User: How can a minibinder grip a site where greasy side chains, polar backbone and charged loops lie side by side? The target is a deaminase from Moraxella atlantae, possibly just one domain of it.

Target sequence: MNFMQYAYEVSKQSTCLKRRVGCVVVKDNIVISIGFNHGYDEVCHCDMNNKNPHVLHAEEMALKDIDSADSIYVTYKPCDKCMLIIQSKGIKNVYYK

Starting binder: MPRVTPEEFRAMSLAERRRAIERYLEDGSDEAIEELFRLAAEVSPGFTAEQARRAAPYFRKRWRRAKSRSARRRIVEIILFLFEPPQPVSQ

The two are predicted to dock like this:
């Protein structure tokens, strides 16, 4: 199973005008959660200097109800905030494009 | 609860598929949950019988722990994705 390809398919659900990000979370070789960024049409991705509090990141959506997982696949490099969330879930394998 | 065949599931609208998944989860018995994921393995070419066996207890536990309607809706959407993940070429 190609989990990065699934993350790209999930990204198509994003309504973001600037950048559509998709995310899948995997445990025991099963996709156990998905997420995509969304918010107002203008900006749907965080960077270190320009955080938008009205934007939900793909990783945040995918990890909201997850206690732990093995790996996460994201179509765009996670920001530092999202990396901390990923680490808090004990996820050791982070894959991004 | 009434079983859904793979042919019936494929003929359903998106809303009907969500409702079918919800009915299996609302039953919540081991048999209903196992049948839901067996159906997923029959419908989805990317989901194996072994994955179905492992997924069933995980999602049953997650469903039972869900505290809100929105958390339960997300579980339904994740399972719907397992049935027919988007194709590489959009249709």
């Amino acid at each position: 199973m190609n989990f990065m390809q699934y993350a790209y398919e999930v990204s198509k659900q994003s309504t973001c005008l600037k950048r559509r990000v998709g995310c899948v979370v995997v445990k025991d070789n099963i996709v156990i959660s998905i997420g995509f960024n969304h918010g107002y049409d203008e900006v749907c991705h965080c960077d270190m200097n320009n955080k938008n509090p009205h934007v939900l990141h793909a990783e945040e959506m995918a990890l909201k109800d997850i206690d732990s997982a093995d790996s996460i696949y994201v179509t765009y490099k996670p920001c530092d905030k999202c990396m901390l969330i990923i680490q808090s879930k004990g996820i050791k394998n982070v894959y991004y494009k | 609860m009434p079983r859904v065949t793979p042919e019936e599931f494929r003929a359903m609208s998106l809303a009907e598929r969500r409702r079918a998944i919800e009915r299996y989860l609302e039953d919540g018995s081991d048999e209903a949950i196992e049948e839901l994921f067996r159906l997923a393995a029959e419908v989805s070419p990317g989901f194996t019988a072994e994955q179905a066996r492992r997924a069933a207890p995980y999602f049953r536990k997650r469903w039972r722990r869900a505290k809100s309607r929105s958390a339960r809706r997300r579980i339904v959407e994740i399972i719907l994705f397992l049935f027919e993940p988007p194709q590489p070429v959009s249709q």

Advisor: It has to cover nonpolar surface while repaying any polar group that loses its water. The structures and binding outcomes here are all computed, not measured. The starting binder sets its fourth and fifth helices against the target strand running from Ile30 to Ile34, while its tail lies along the target helix bearing Tyr6.

User: The binder's Arg62, in the fourth helix, hydrogen-bonds to the backbone of target Ile32. Does Arg62Met make binding less effective?

Advisor: Yes, far less, in the prediction. Methionine only grazes Ile32. It has much of arginine's reach but no side-chain donor, so the lost backbone bond is the likely cost.

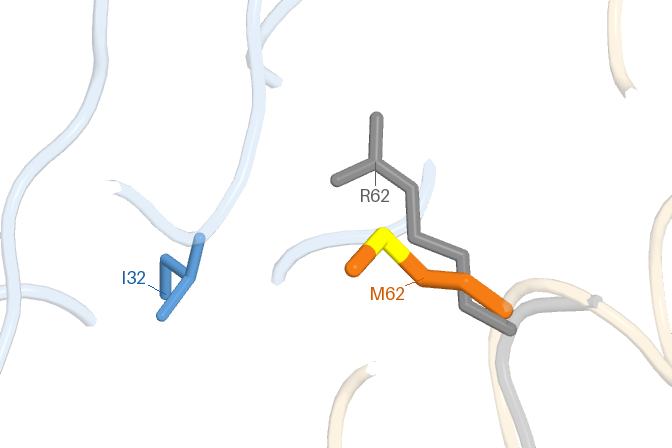
Arg62Met near target Ile32, with the old binder laid onto the new pose, the old side chain gray, the new one orange and target residues blue. In every panel, a dashed line is a polar contact in that particular model; the text follows the consensus of the predictions, so the two can differ.

User: Ile78, in the binder's fifth helix, rests against target Ile32 and Ser33. Would Ile78Ser bind any differently from the best design so far?

Advisor: Yes, it is predicted to bind much more weakly. Serine hydrogen-bonds to the backbone of target Ile34, but binder Arg74 loses its bonds to target Ser33 and Met61. A small polar group seems a poor substitute for nonpolar bulk here.

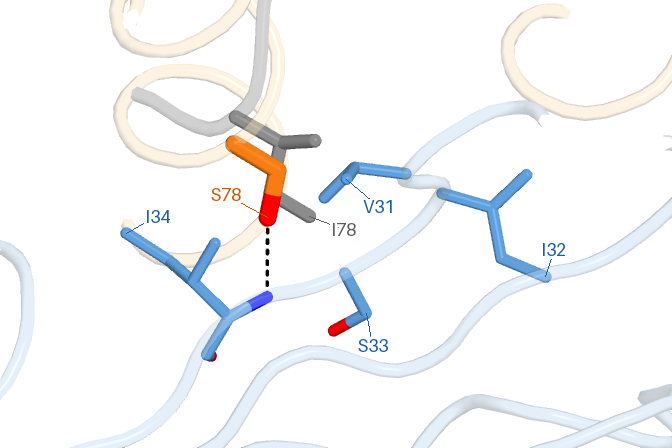
Ile78Ser beside target Val31, Ile32, Ser33 and Ile34.

User: Pro6, in the binder's first helix, has no lasting contact with the target. Would Pro6Val be worth keeping?

Advisor: Not especially; predicted binding barely changes, and the mutation is not kept. Valine makes no lasting contact either, presumably being too far from the interface to matter.

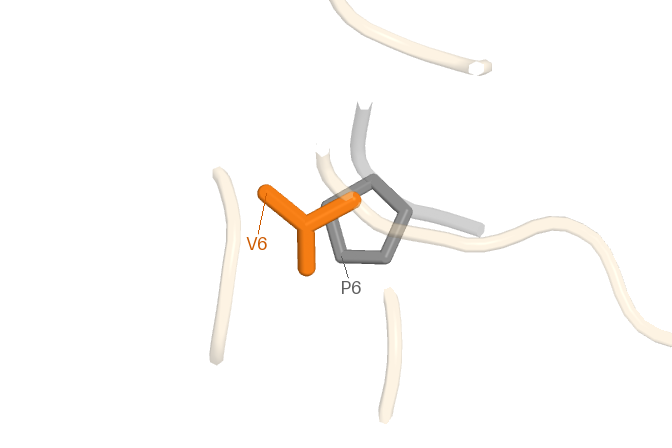
Pro6Val, with no target residue close enough to be drawn.

User: Ala55, in the binder's fourth helix, sits against target Ile30. Does Ala55Glu weaken binding?

Advisor: Yes, the predicted loss is large. The model cannot place this design reliably, so its contacts are unknown. Glutamate may simply be too big for the space a methyl group fills, with its charge adding to the cost.

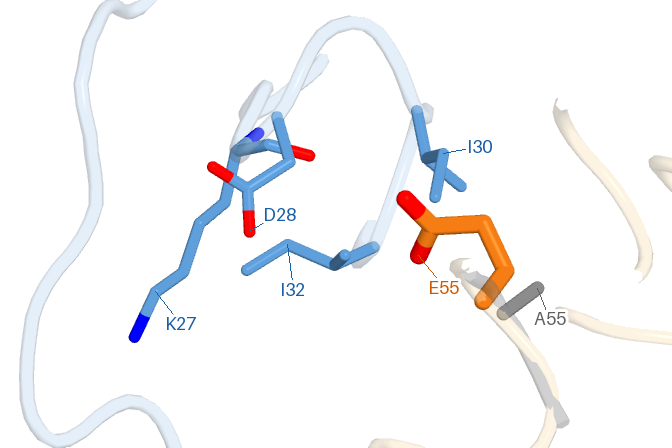
Ala55Glu laid onto the earlier design's pose, near target Lys27, Asp28, Ile30 and Ile32.

User: Further along that helix, Phe59 leans on target Ile32. Would Phe59Ile change binding?

Advisor: Yes, it is expected to be far weaker, and no dependable arrangement of the two proteins emerges. Both side chains are hydrophobic, so shape probably matters: a shorter, branched group may not fill the space of a flat ring.

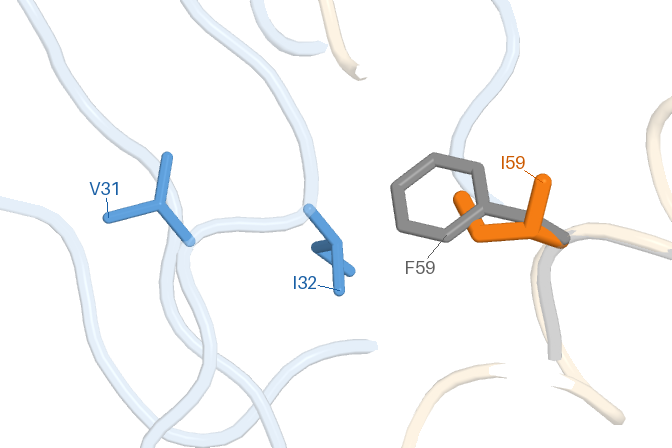
Phe59Ile laid onto the earlier design's pose, near target Val31 and Ile32.

User: Gln51, also in the fourth helix, hydrogen-bonds to the backbone of target Asn29 and touches target Ile30. Is Gln51Asn worth adopting?

Advisor: No, predicted binding declines sharply. Asparagine still touches Ile30, but the hydrogen bond is gone. Its amide is on an arm one carbon shorter and apparently falls short of the backbone.

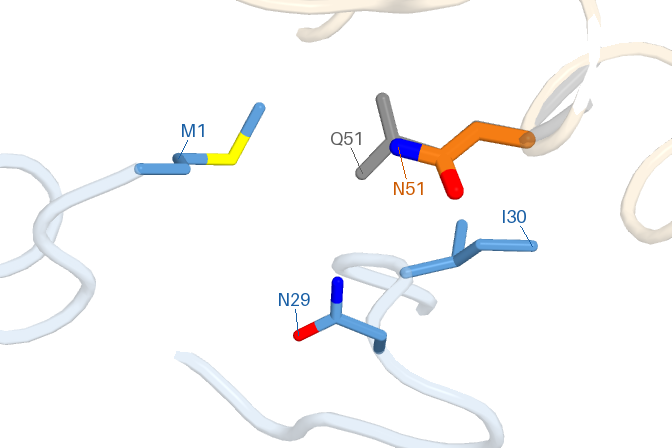
Gln51Asn beside target Met1, Asn29 and Ile30.

User: Pro88, in the binder's tail, lies against target Gln5. Does Pro88Ile make the binder less effective?

Advisor: No, it is about equally effective in the model, and proline stays. Isoleucine meets the same Gln5, suggesting that this peripheral contact is undemanding about shape.

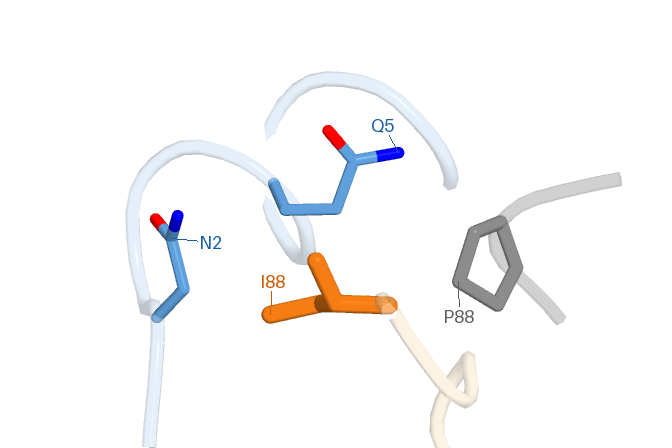
Pro88Ile near target Asn2 and Gln5, with the old binder laid onto the new pose.

User: Tyr58, in the binder's fourth helix, presses against target Ile32. Would Tyr58Phe bind any differently?

Advisor: Yes, much more weakly, by prediction. The ring still meets Ile32, while binder Phe81 loses touch with target Val31 and binder Arg62 gains a bond to target Ser33. The hydroxyl appears to matter, but the contacts do not explain why.

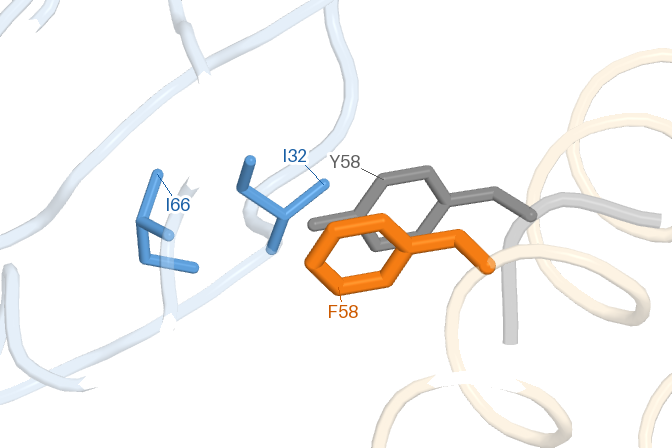
Tyr58Phe beside target Ile32 and Ile66.

User: Phe81, in the binder's fifth helix, nestles among target Tyr6, Val10, Val31 and Ile34. Would Phe81Glu be worth keeping?

Advisor: No, computed binding falls steeply. Glutamate retains only Tyr6, and the binder shifts. Salt bridges appear elsewhere, including binder Arg74 with target Glu42, but they seem unable to make up for removing a large ring from a hydrophobic patch.

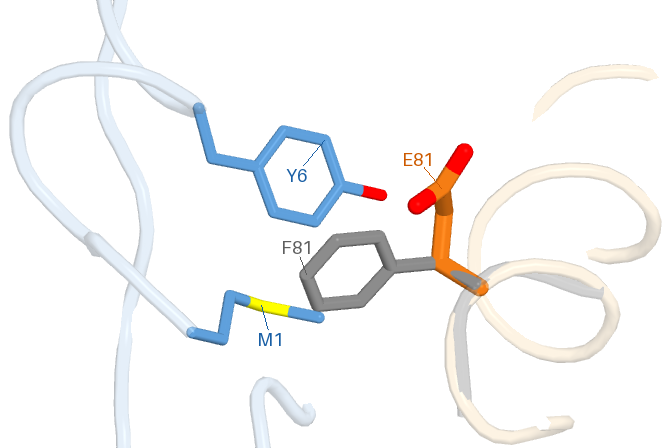
Phe81Glu near target Met1 and Tyr6, with the old binder laid onto the new pose.

User: Its neighbor on the binder, Leu82, contacts target Val31. Does Leu82Ala reduce binding?

Advisor: Yes, greatly, according to the model. Alanine's backbone hydrogen-bonds to target Tyr6, but both this position and binder Phe81 lose Val31. Leucine's bulk probably helps close the hydrophobic cluster.

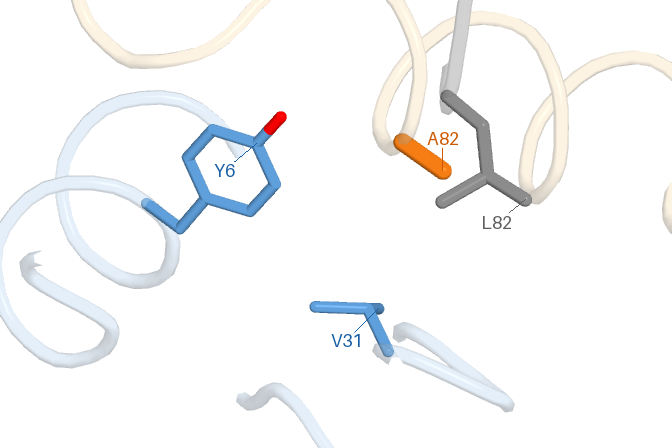
Leu82Ala beside target Tyr6 and Val31.

User: Back at binder Arg62, which bonds to the backbone of target Ile32, would Arg62Trp make a difference?

Advisor: Yes, predicted binding is far weaker, with no trustworthy placement of the binder. Tryptophan has a donor, but on a rigid, bulky ring. Taken with methionine, this suggests the position needs both a donor and a flexible arm to deliver it.

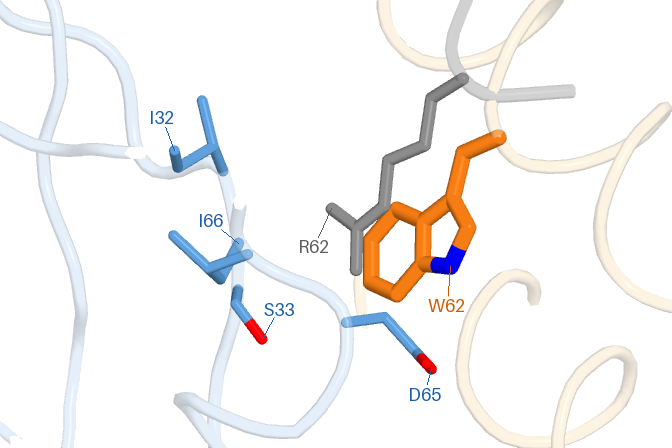
Arg62Trp near target Ile32, Ser33, Asp65 and Ile66.

User: Arg74, in the binder's fifth helix, hydrogen-bonds to target Ser33 and the backbones of target Ile34 and Met61, and also lies against Met61. Is Arg74Glu worth adopting?

Advisor: No, binding is predicted to drop a long way. Glutamate forms a salt bridge with target Lys64 but sits near the like charge of target Asp65. That repulsion, along with the loss of arginine's donors, probably outweighs the new pairing.

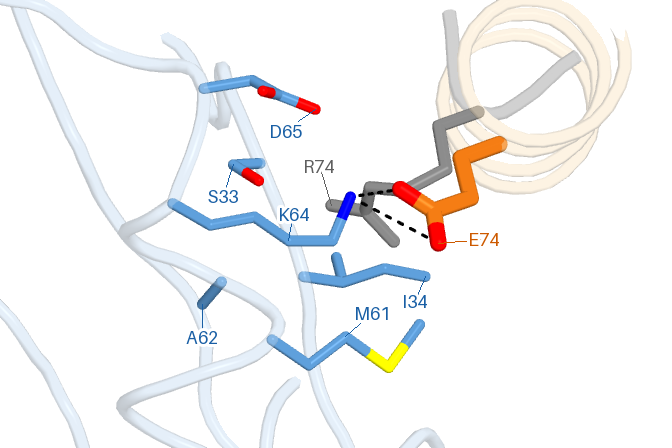
Arg74Glu among target Ser33, Ile34, Met61, Lys64 and Asp65.

User: With those same arginine contacts as the starting point, does Arg74Phe make binding less effective?

Advisor: Yes, the prediction is weaker, though less drastically than with glutamate. The ring settles against target Ile34 and Met61. Nonpolar contact without repulsion may recover part of what the hydrogen bonds supply.

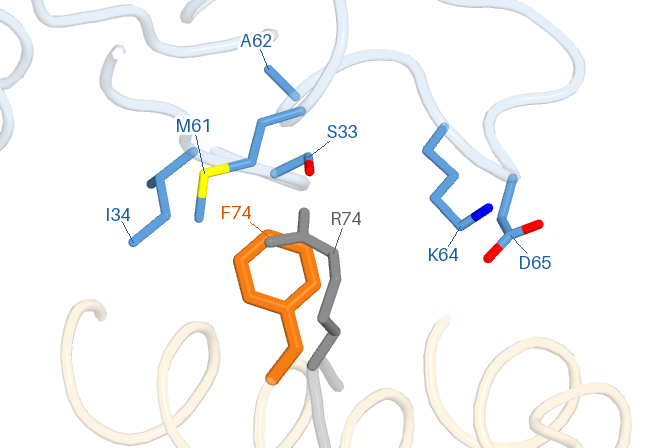
Arg74Phe among target Ser33, Ile34, Met61, Lys64 and Asp65.

User: Returning to binder Ala55, against target Ile30, would Ala55Met bind any differently?

Advisor: Yes, far more weakly in the model. Methionine meets target Val31 instead, and binder Arg74 loses its hold on target Ser33 and Met61. Since an uncharged replacement also suffers, size looks like the shared problem.

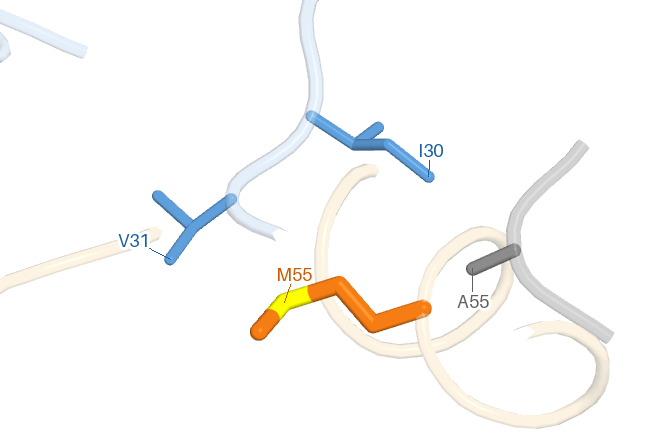
Ala55Met beside target Ile30 and Val31.

User: Phe47, in the loop before the binder's fourth helix, just brushes target Ile30. Would Phe47Asp be worth keeping?

Advisor: No, predicted binding declines heavily. Aspartate has no lasting target contact, and the binder shifts, losing the bond from its Gln51 to target Asn29 and the contact of its Ala55 with Ile30. The ring may support the binder's own structure, helping to position that helix.

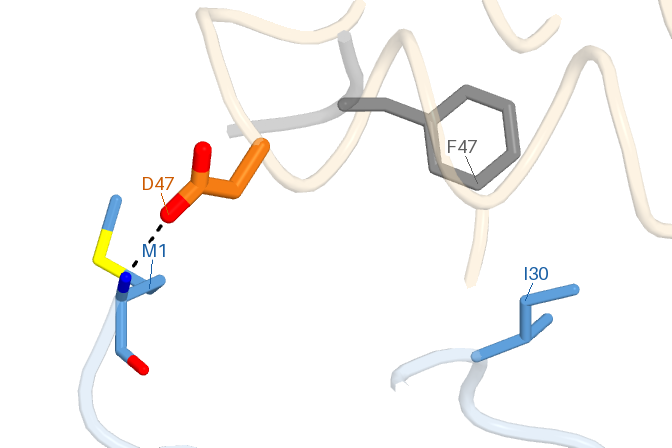
Phe47Asp near target Met1 and Ile30.

User: Arg54, in the binder's fourth helix, has only glancing contact with target Asp28 and Ile30. Does Arg54Val make the binder less effective?

Advisor: No, it is predicted to be more effective, and this becomes the best design so far. Valine sits firmly against Ile30. A compact hydrophobic group likely suits that isoleucine better than a long, charged chain with no firm partner.

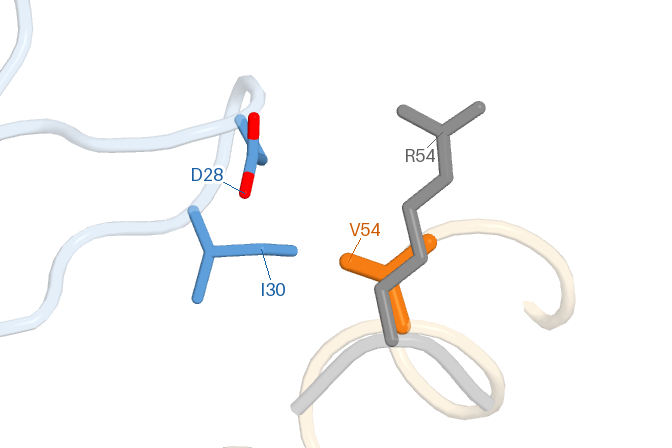
Arg54Val beside target Asp28 and Ile30.

User: With Val54 carried forward, binder Phe81 contacts target Tyr6, Val10 and Ile34. Would Phe81Gln bind differently from the best design so far?

Advisor: Yes, it is expected to bind much more weakly. Glutamine only skims Tyr6 and Ile34, and binder Arg74 loses its bond to target Met61. A neutral polar group fares badly, as glutamate does, which points to the missing hydrophobic ring more than to charge.

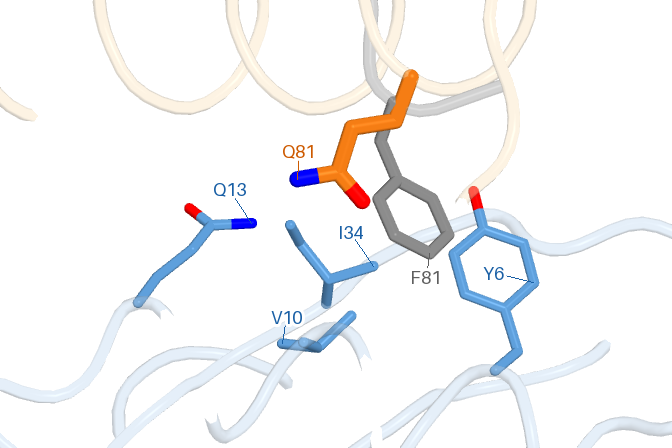
Phe81Gln near target Tyr6, Val10, Gln13 and Ile34.

User: In the same Val54 design, would Ala55Gln be worth adopting, at the binder position that starts out against target Ile30?

Advisor: No, predicted binding falls sharply, and the model finds no convincing docked position. Charged, nonpolar and neutral polar replacements all do poorly here, consistent with too little room for a long side chain.

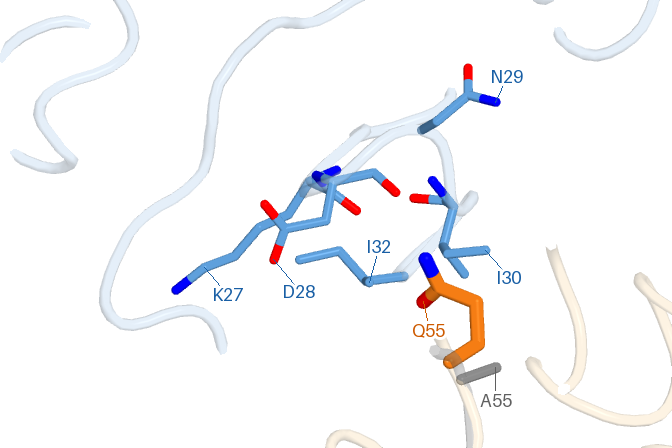
Ala55Gln laid onto the earlier design's pose, near target Lys27, Asp28, Asn29, Ile30 and Ile32.

User: Pro85, in the binder's tail, touches target Tyr6 in the starting design but has no lasting contact in the Val54 design. Does adding Pro85Leu weaken binding?

Advisor: No, predicted binding improves, and the mutation is kept. Leucine lies against Tyr6, probably because its longer nonpolar side chain reaches the aromatic ring more readily than proline does.

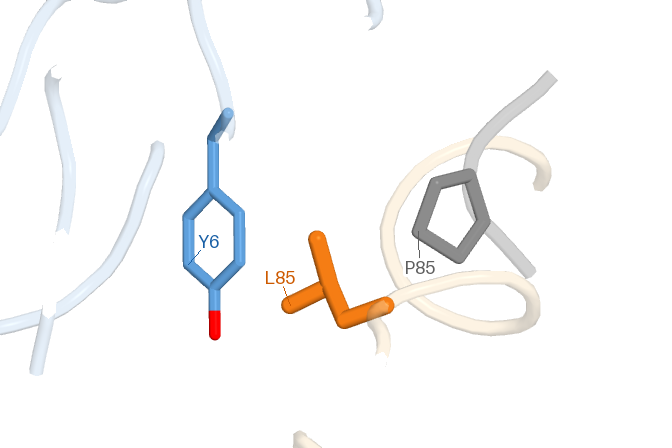
Pro85Leu beside target Tyr6, with the old binder laid onto the new pose.

User: Which design comes out best overall?

Advisor: The one carrying Arg54Val and Pro85Leu, which is predicted to bind better than the start and has a confidently modeled interface.

Final binder: MPRVTPEEFRAMSLAERRRAIERYLEDGSDEAIEELFRLAAEVSPGFTAEQARVAAPYFRKRWRRAKSRSARRRIVEIILFLFELPQPVSQ

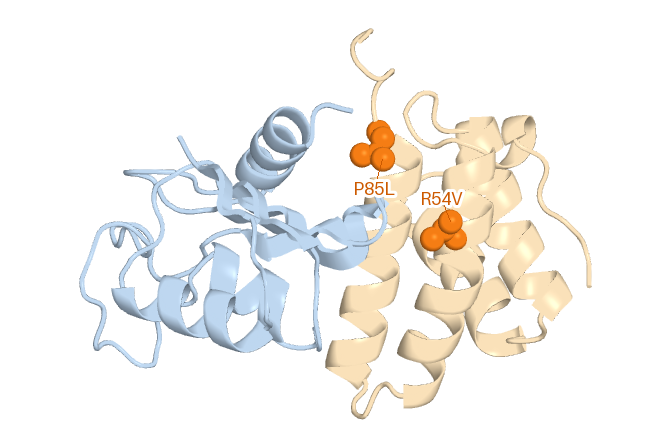
The whole final complex, with the target pale blue, the binder pale orange and the side chains that differ from the start as orange spheres.

User: What does this target want from a binder?

Advisor: The predictions favor well-fitted hydrophobic cover along the strand and the neighboring helix. On the binder, that means Tyr58, Phe59 and Ile78 around target Ile32, and Phe81 among target Tyr6, Val10, Val31 and Ile34. At the edges, they favor nonpolar side chains that reach a partner, as Val54 does with target Ile30 and Leu85 with target Tyr6.

They also favor long hydrogen-bond donors on the binder: Gln51 for the backbone of target Asn29, Arg62 for the backbone of target Ile32, and Arg74, which in the final model forms a salt bridge with target Asp65. Binder Phe47, Ala55 and Leu82 look worth preserving although they are not among the final model's main contacts, while positions 6 and 88 tolerate the mutations tried.

The changes to avoid, by these predictions, are long side chains at binder position 55, polar ones at 78 or 81, and negative charge at 47 or 74. Even conservative swaps such as Gln51Asn and Tyr58Phe can be costly, and a new hydrogen bond or salt bridge is no assurance of better predicted binding when existing contacts are given up for it.